# Substitutions in a nanobody against an Asgard CBS domain-containing protein

The target was a CBS domain-containing protein from the Asgard group, possibly a single domain of it: MSSKHSEKASTFGSIASPTVIYCSPDDSIPQVAKLMRDKWVDTIFVKDSANKIVGIITDGIIWDLVAREKDPREHKAHNIMYKPFISVKAEDPIFSIEEFRELIDKSKVKRVAVTKDGKIVGVVRKKFLERFRRYSRHFNVEFTQKNI

The starting nanobody, numbered sequentially along its chain, was: QVQLVESGGGLVQAGGSLRLACIASGRTDFLIATAWFRQAPGKEREFVAAIVLKIGRTYYGESVKGRFTISRDNAKNTVYLQMNRLKPEDTAVYFCAANVNYTGYLSRPSSYDFWGQGTQVTVSS

Computed backbone of the complex, before any changes:
Amino acid sequence: MSSKHSEKASTFGSIASPTVIYCSPDDSIPQVAKLMRDKWVDTIFVKDSANKIVGIITDGIIWDLVAREKDPREHKAHNIMYKPFISVKAEDPIFSIEEFRELIDKSKVKRVAVTKDGKIVGVVRKKFLERFRRYSRHFNVEFTQKNI
Amino acid sequence: QVQLVESGGGLVQAGGSLRLACIASGRTDFLIATAWFRQAPGKEREFVAAIVLKIGRTYYGESVKGRFTISRDNAKNTVYLQMNRLKPEDTAVYFCAANVNYTGYLSRPSSYDFWGQGTQVTVSS
Repeated sequence: MSSKHSEKASTFGSIASPTVIYCSPDDSIPQVAKLMRDKWVDTIFVKDSANKIVGIITDGIIWDLVAREKDPREHKAHNIMYKPFISVKAEDPIFSIEEFRELIDKSKVKRVAVTKDGKIVGVVRKKFLERFRRYSRHFNVEFTQKNI
Repeated sequence: QVQLVESGGGLVQAGGSLRLACIASGRTDFLIATAWFRQAPGKEREFVAAIVLKIGRTYYGESVKGRFTISRDNAKNTVYLQMNRLKPEDTAVYFCAANVNYTGYLSRPSSYDFWGQGTQVTVSS
């Protein structure tokens, strides 16, 4: 069966932010925030001692902690990380997200991990996917008619 | 880090029913979809059914649509395949598979990261 992936559609890999930074479940939230600052990322993946990815921390999660008047110095990554989080394959076209739209919309995490060969290779913002989806609907009819 | 175990296979007369179960253990909170595939001797692995665990959306192969029903019990980390009106052509080893990534290609074996050992279903005429 021929693959629709042979078409020149934008993929999750082509739009992902490629900088992937990890922390330990036992790292403090100030340490996580410092990593975000120093590495210029808004997303940290939590990796346990067995090298398994167990959660995700975003800047929004840290802001929520502060907004709820909780002391970040009293919390560790495993206390505030989100699990599970959604991941997609780097080679998949962005249009394929439509079949999982309900799942994506229900997720509290504003980031989607991008994977290749079982490894996280990037991250994409949920609102960027939403903008890309609206944009692609306007061109989807023209693209299909032109490239059929 | 995820183990899948199938059960419920066996020998059944044509026209009969079987219910397969796929029990997941380990880090199941990252699972996105669970599917059943089957493989008869000398044939390629065939997609049977899939379910998206969080929302319950189901997909079926054409040869089983209307006869098989996939369902889930997320509290038990179990996915079921109810197989009705079985035919000799349904004879195969049935495999449970699961993934941790969203993909629009749920009928492809390459979309799945974890596989069970398989359970034999034999439908006699």

All structures and effects on binding described here were predicted by computer, and none was measured in a laboratory.

1. The first mutant combined I32->E in CDR1 with Y102->A in CDR3. Neither old residue had assignable contacts, because the starting nanobody could not be placed reliably on the target. The result was a predicted loss. The mutant's placement was also uncertain, leaving no structural explanation, and the starting design remained the running best.

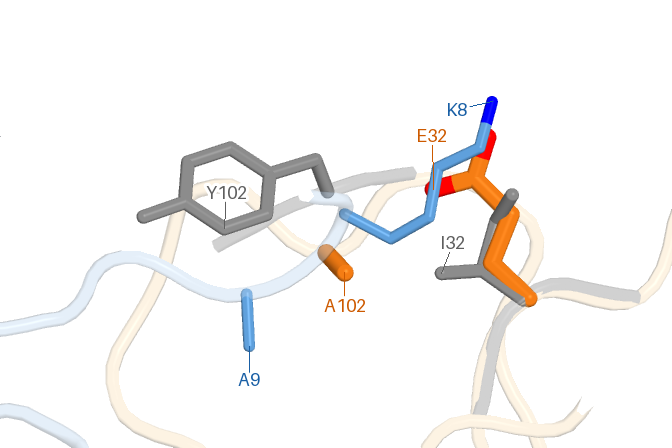
I32->E and Y102->A near target K8 and A9, with the old binder overlaid on the new pose, old side chains gray, new ones orange and target residues blue. These views use one predicted model apiece and draw its polar contacts as dashes; only those that persist from model to model count as bonds in the text.

2. Y102->N and Y105->F changed two CDR3 tyrosines whose partners were still unknown. A predicted loss followed, and both substitutions were dropped. Without a dependable complex, the removal of a ring at one position and a hydroxyl at the other could not be tied to any contact.

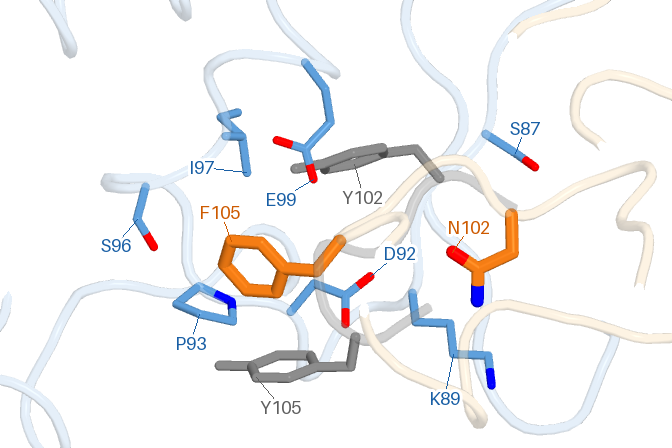
Y102->N and Y105->F near target S87, D92, P93 and E99.

3. N101->Y, G104->P and L106->Y replaced three CDR3 residues with no established contacts. This mutant brought a large predicted gain and became the running best. The nanobody now had a defined pose: its Y101 lay against target S87, K89 and T115, its P104 against target F95 and I97, and its Y106 against target I148. Added aromatic surface and a loop stiffened by proline may both have helped, but no single substitution could be credited.

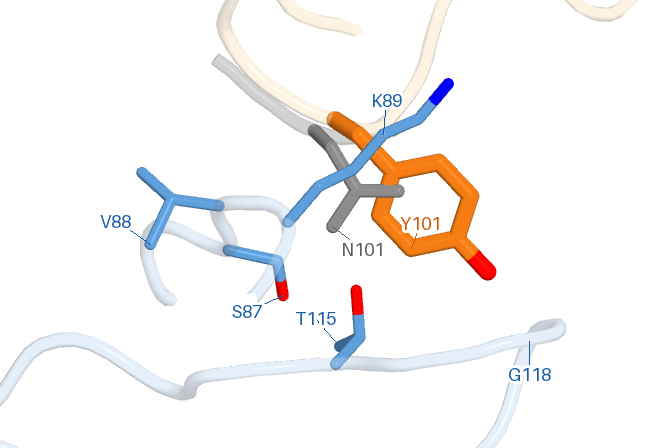
N101->Y beside target S87, V88, K89 and T115.

4. Y101->Q and P104->V replaced the ring resting on target S87, K89 and T115 and the proline touching target F95 and I97. The pair gave a predicted loss and was discarded. Binder Q101 hydrogen-bonded to target S87, T115 and the V88 backbone, while binder V104 kept only target F95. Other contacts shifted too, with binder R27 and K54 losing interactions. The new hydrogen bonds may have been a poor trade for the earlier packing.

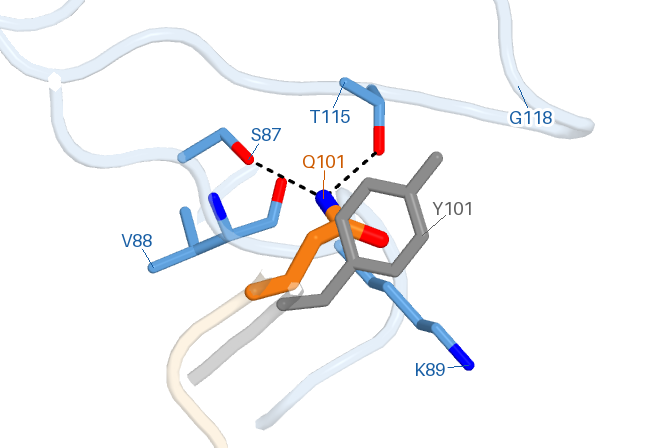
Y101->Q beside target S87, V88, K89 and T115.

5. The next mutant carried F30->L, I32->L and R57->W. In CDR1, F30 had nestled among target V54, K83, P84 and F85, and I32 had grazed target L103. In CDR2, R57 had touched target E99 and formed a salt bridge with E102. The predicted loss was large, and the complex was no longer well defined. Removing the F30 ring or introducing a bulky tryptophan could have been responsible, though the effects were inseparable.

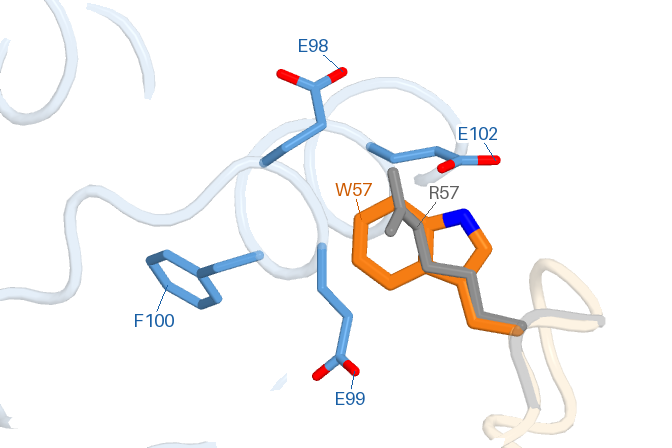
R57->W overlaid on the earlier pose, near target E98, E99, F100 and E102.

6. I55->Y, V100->M and Y102->H came together. Binder I55 had contacted target E102, L103 and K106, while binder V100 had only brushed target S87. Binder Y102 had sat among target F95, E99, F100 and L103, hydrogen-bonding to E99 and pairing its backbone with that of S87. A large predicted loss resulted, with no reliable placement. Histidine may have filled the largely hydrophobic site poorly, or either enlarged side chain may have crowded the interface.

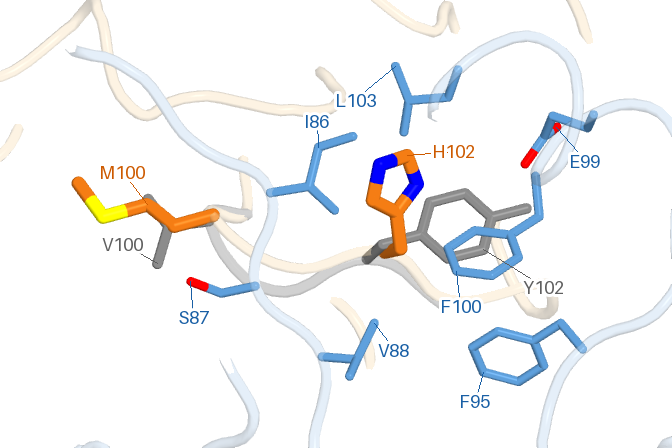
Y102->H and V100->M overlaid on the earlier pose, near target S87, F95, E99, F100 and L103.

7. Y105->S alone shortened a CDR3 side chain that had leaned on target I148. It caused a large predicted loss and left the pose uncertain. That modest contact did not explain so large an effect. One possibility is that the ring also supported the shape of the loop.

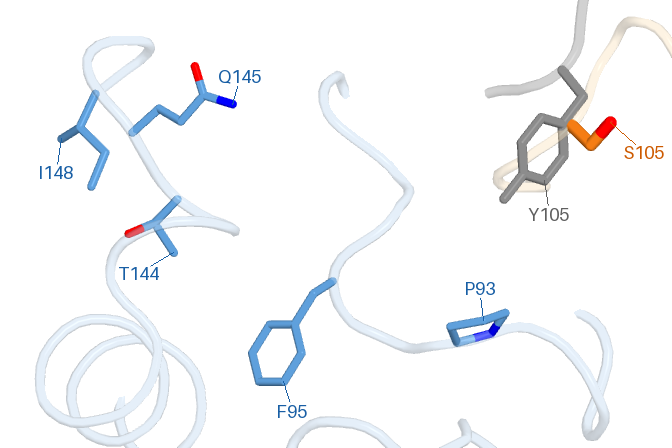
Y105->S near target P93, F95 and I148.

8. In CDR2, Y59->R replaced a tyrosine that had touched and hydrogen-bonded to target E99. A predicted gain made this mutant the running best. Binder R59 formed a salt bridge with the same glutamate, suggesting that a positive charge suited it better than a neutral hydroxyl. CDR3 also adjusted: Y101 exchanged its contact with target T115 for a hydrogen bond to target K89, and Y102 reached target I97.

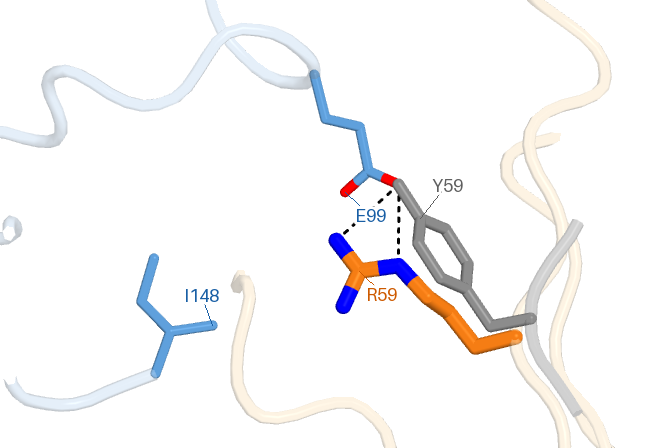
Y59->R with target E99 and I148.

9. R57->T removed the CDR2 arginine that lay against target E99 and paired with target E102. Predicted binding was essentially unchanged, so arginine stayed. Threonine gave up the salt bridge but still touched target E99 and added a hydrogen bond to it, which may have compensated.

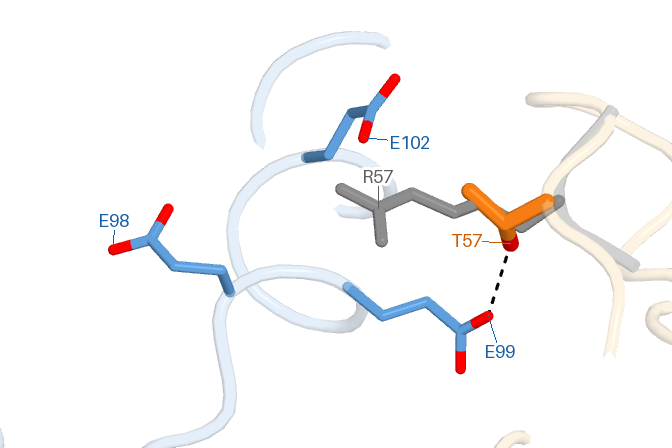
R57->T beside target E98, E99 and E102.

10. R59->Y, V100->T and P104->R changed, respectively, the residues that paired with target E99, skimmed target S87 and covered target F95 and I97. Together they produced a large predicted loss. Binder R104 took over the salt bridge to target E99 and reached P93 and the I94 backbone, but left F95 and I97. Binder Y59 had no stable partner, and T100 remained marginal. Undoing the helpful arginine at 59 probably contributed, and supplying the charge from CDR3 did not rescue this mutant.

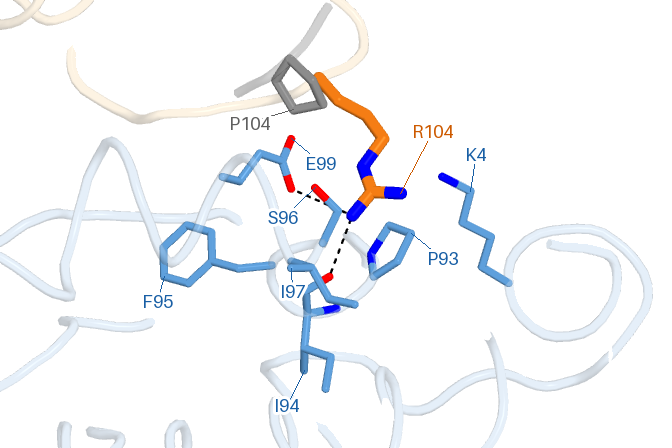
P104->R among target P93, I94, F95, I97 and E99.

11. V52->Y enlarged a CDR2 residue that had fitted against target E99. The outcome was a large predicted loss. Despite its size, tyrosine made only glancing contact with that glutamate. The position probably had room for a compact side chain but could not accommodate a ring.

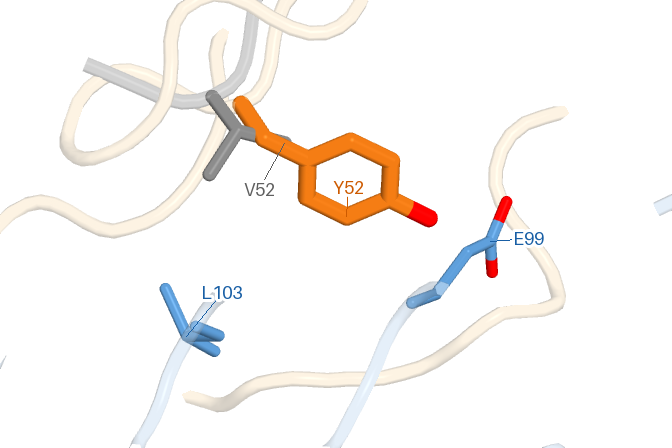
V52->Y near target E99 and L103.

12. In CDR1, R27->M replaced an arginine that touched target K52 and hydrogen-bonded to the backbone of target I53. There was no clear predicted gain or loss, and the running best was retained. Methionine preserved the packing without the hydrogen bond, suggesting that this bond contributed little.

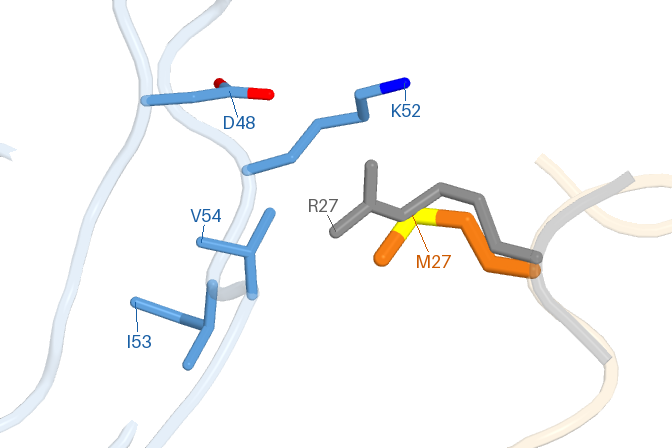
R27->M beside target D48, K52, I53 and V54.

13. P104->K put a flexible, charged side chain where proline had met target F95 and I97. Predicted binding held about level, and the substitution was not kept. Lysine retained only target F95, which binder Y105 now touched as well. Its hydrocarbon stem may have stood in for proline, whose rigidity was apparently dispensable here.

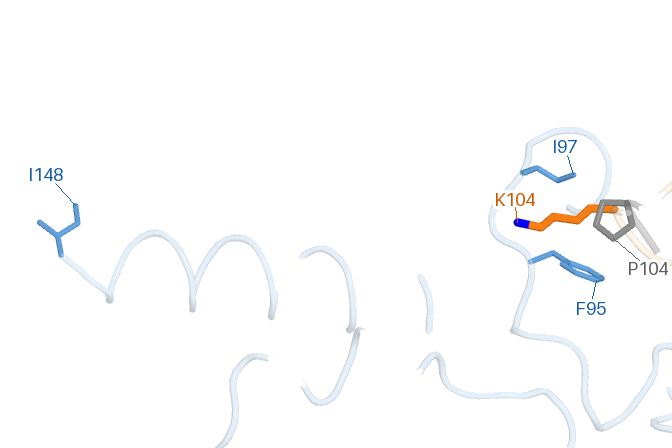
P104->K near target F95, I97 and I148.

14. T103->K and Y105->H altered two lightly engaged CDR3 residues. The threonine had grazed target D92 and F95, and the tyrosine target D92, P93, N147 and I148. This mutant suffered a large predicted loss. Binder K103 gained a salt bridge with target D92, but H105 made no lasting contact, and binder V52, K54 and Y101 each lost an interaction. The earlier serine result pointed toward position 105 as a cause, although lysine could also have displaced the loop.

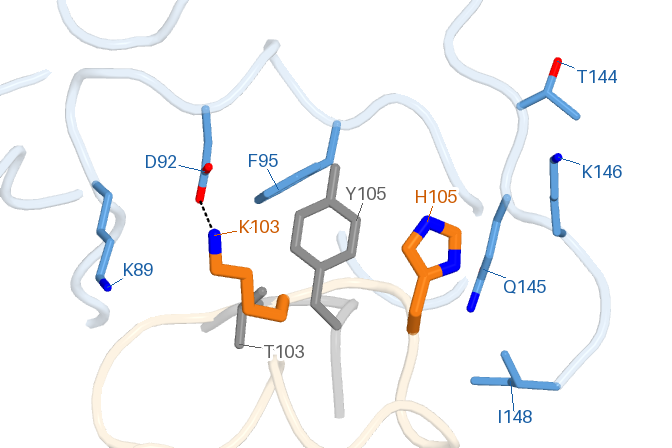
T103->K and Y105->H near target K89, D92, F95 and I148.

15. A33->R changed a CDR1 alanine with no consistent target contact, while Y105->W changed the tyrosine loosely bordering target D92, P93, N147 and I148. The pair yielded a predicted gain and was carried forward as the running best. Binder R33 formed another salt bridge to target E99, and W105 settled against target D92 and F95, although binder Y102 lost target I97. Better charge matching, a broader ring or both could have accounted for the gain.

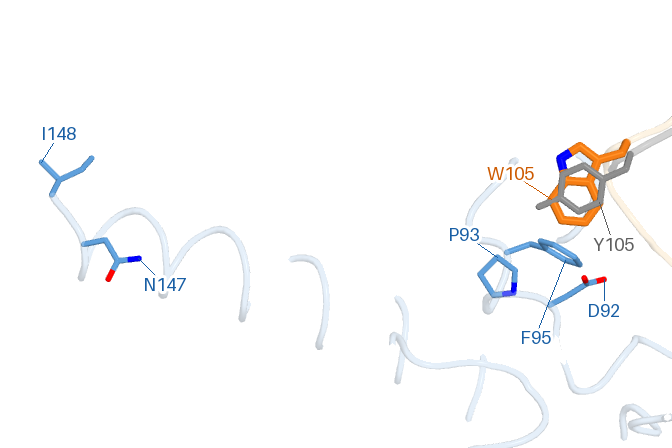
Y105->W beside target D92, P93, F95, N147 and I148.

16. P104->I placed a branched hydrophobic residue where proline contacted target F95 and I97. The prediction hardly moved, so proline remained. Isoleucine kept both partners and extended to target F143 and I148. The wider contact brought no evident benefit, perhaps because those additional residues offered only a loose surface.

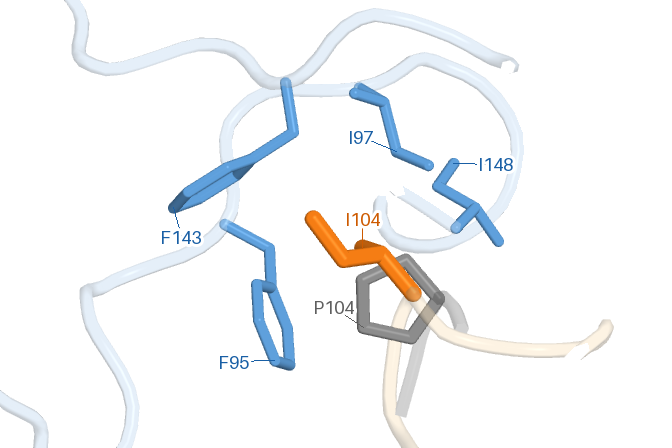
P104->I among target F95, I97, F143 and I148.

17. P104->I was then paired with W105->Y, replacing the proline on target F95 and I97 and the tryptophan on target D92 and F95. Predicted binding was again about the same, and neither was adopted. Binder I104 met target I97, F143 and I148, and binder Y105 met target P93, N147 and I148. Binder T103, S107 and R108 gained hydrogen bonds. Either large ring thus seemed adequate beside isoleucine, hinting that R33 had mattered in mutant 15.

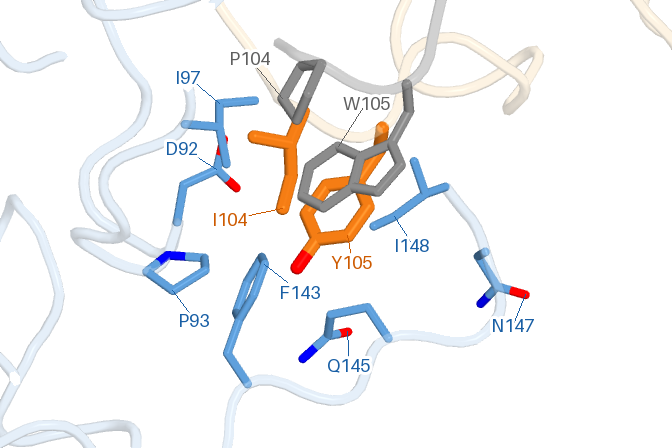
P104->I and W105->Y near target D92, P93, I97, F143, N147 and I148.

18. I55->R and Y102->E introduced two charges. Binder I55 had rested on target E102, L103 and K106, while binder Y102 had packed among target F95, E99, F100 and L103, with hydrogen bonds to S87 and E99. A large predicted loss ensued, and no trustworthy pose remained. Glutamate was probably ill suited to a hydrophobic site beside target E99, and arginine may have been repelled by target K106, but neither was tested alone.

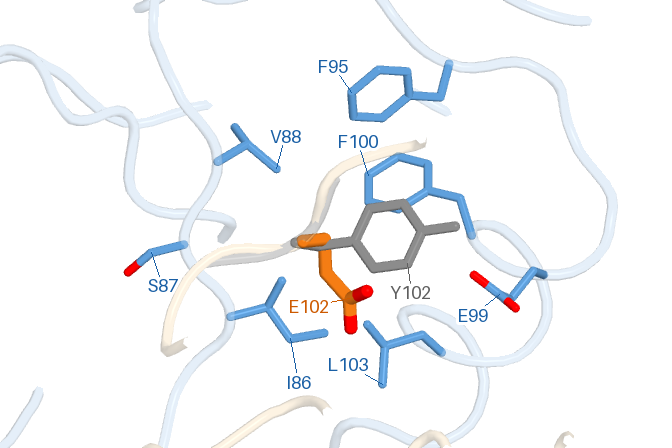
Y102->E overlaid on the earlier pose, near target S87, F95, E99, F100 and L103.

The best design overall was mutant 15, carrying A33->R, Y59->R, N101->Y, G104->P, Y105->W and L106->Y. It showed a large predicted gain over the start and had a confidently modelled interface.

Its sequence was: QVQLVESGGGLVQAGGSLRLACIASGRTDFLIRTAWFRQAPGKEREFVAAIVLKIGRTRYGESVKGRFTISRDNAKNTVYLQMNRLKPEDTAVYFCAANVYYTPWYSRPSSYDFWGQGTQVTVSS

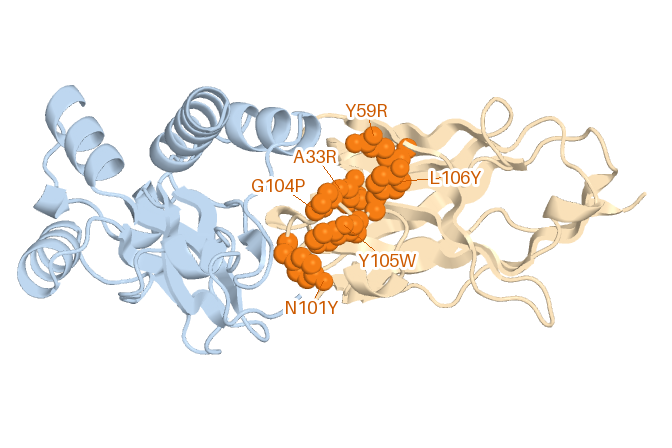
The final complex, with the target pale blue, the binder pale orange and side chains that differ from the start as orange spheres.

Against this target, the predictions favored aromatic and hydrophobic CDR3 residues on the surface around target F95. Binder Y101 lay on target S87 and K89, Y102 on target F95, E99, F100 and L103, and P104 and W105 both met target F95. Position 105 did best with tyrosine or tryptophan, whereas 104 accepted proline, isoleucine or lysine. Binder F30 and I55 extended the packing toward target F85 and L103, respectively. They appeared worth keeping, as did Y101 and Y102, although all four were replaced only in combinations.

The predictions also favored positive charge around target E99, supplied by binder R59 and R33, with a compact valine at binder position 52. Not every arginine was needed, since binder position 57 tolerated threonine and 27 tolerated methionine. The clearest things to avoid were a bulky ring at binder position 52 and a small polar residue at 105. More tentatively, the predictions disfavored giving up established packing in exchange for a new hydrogen bond or salt bridge.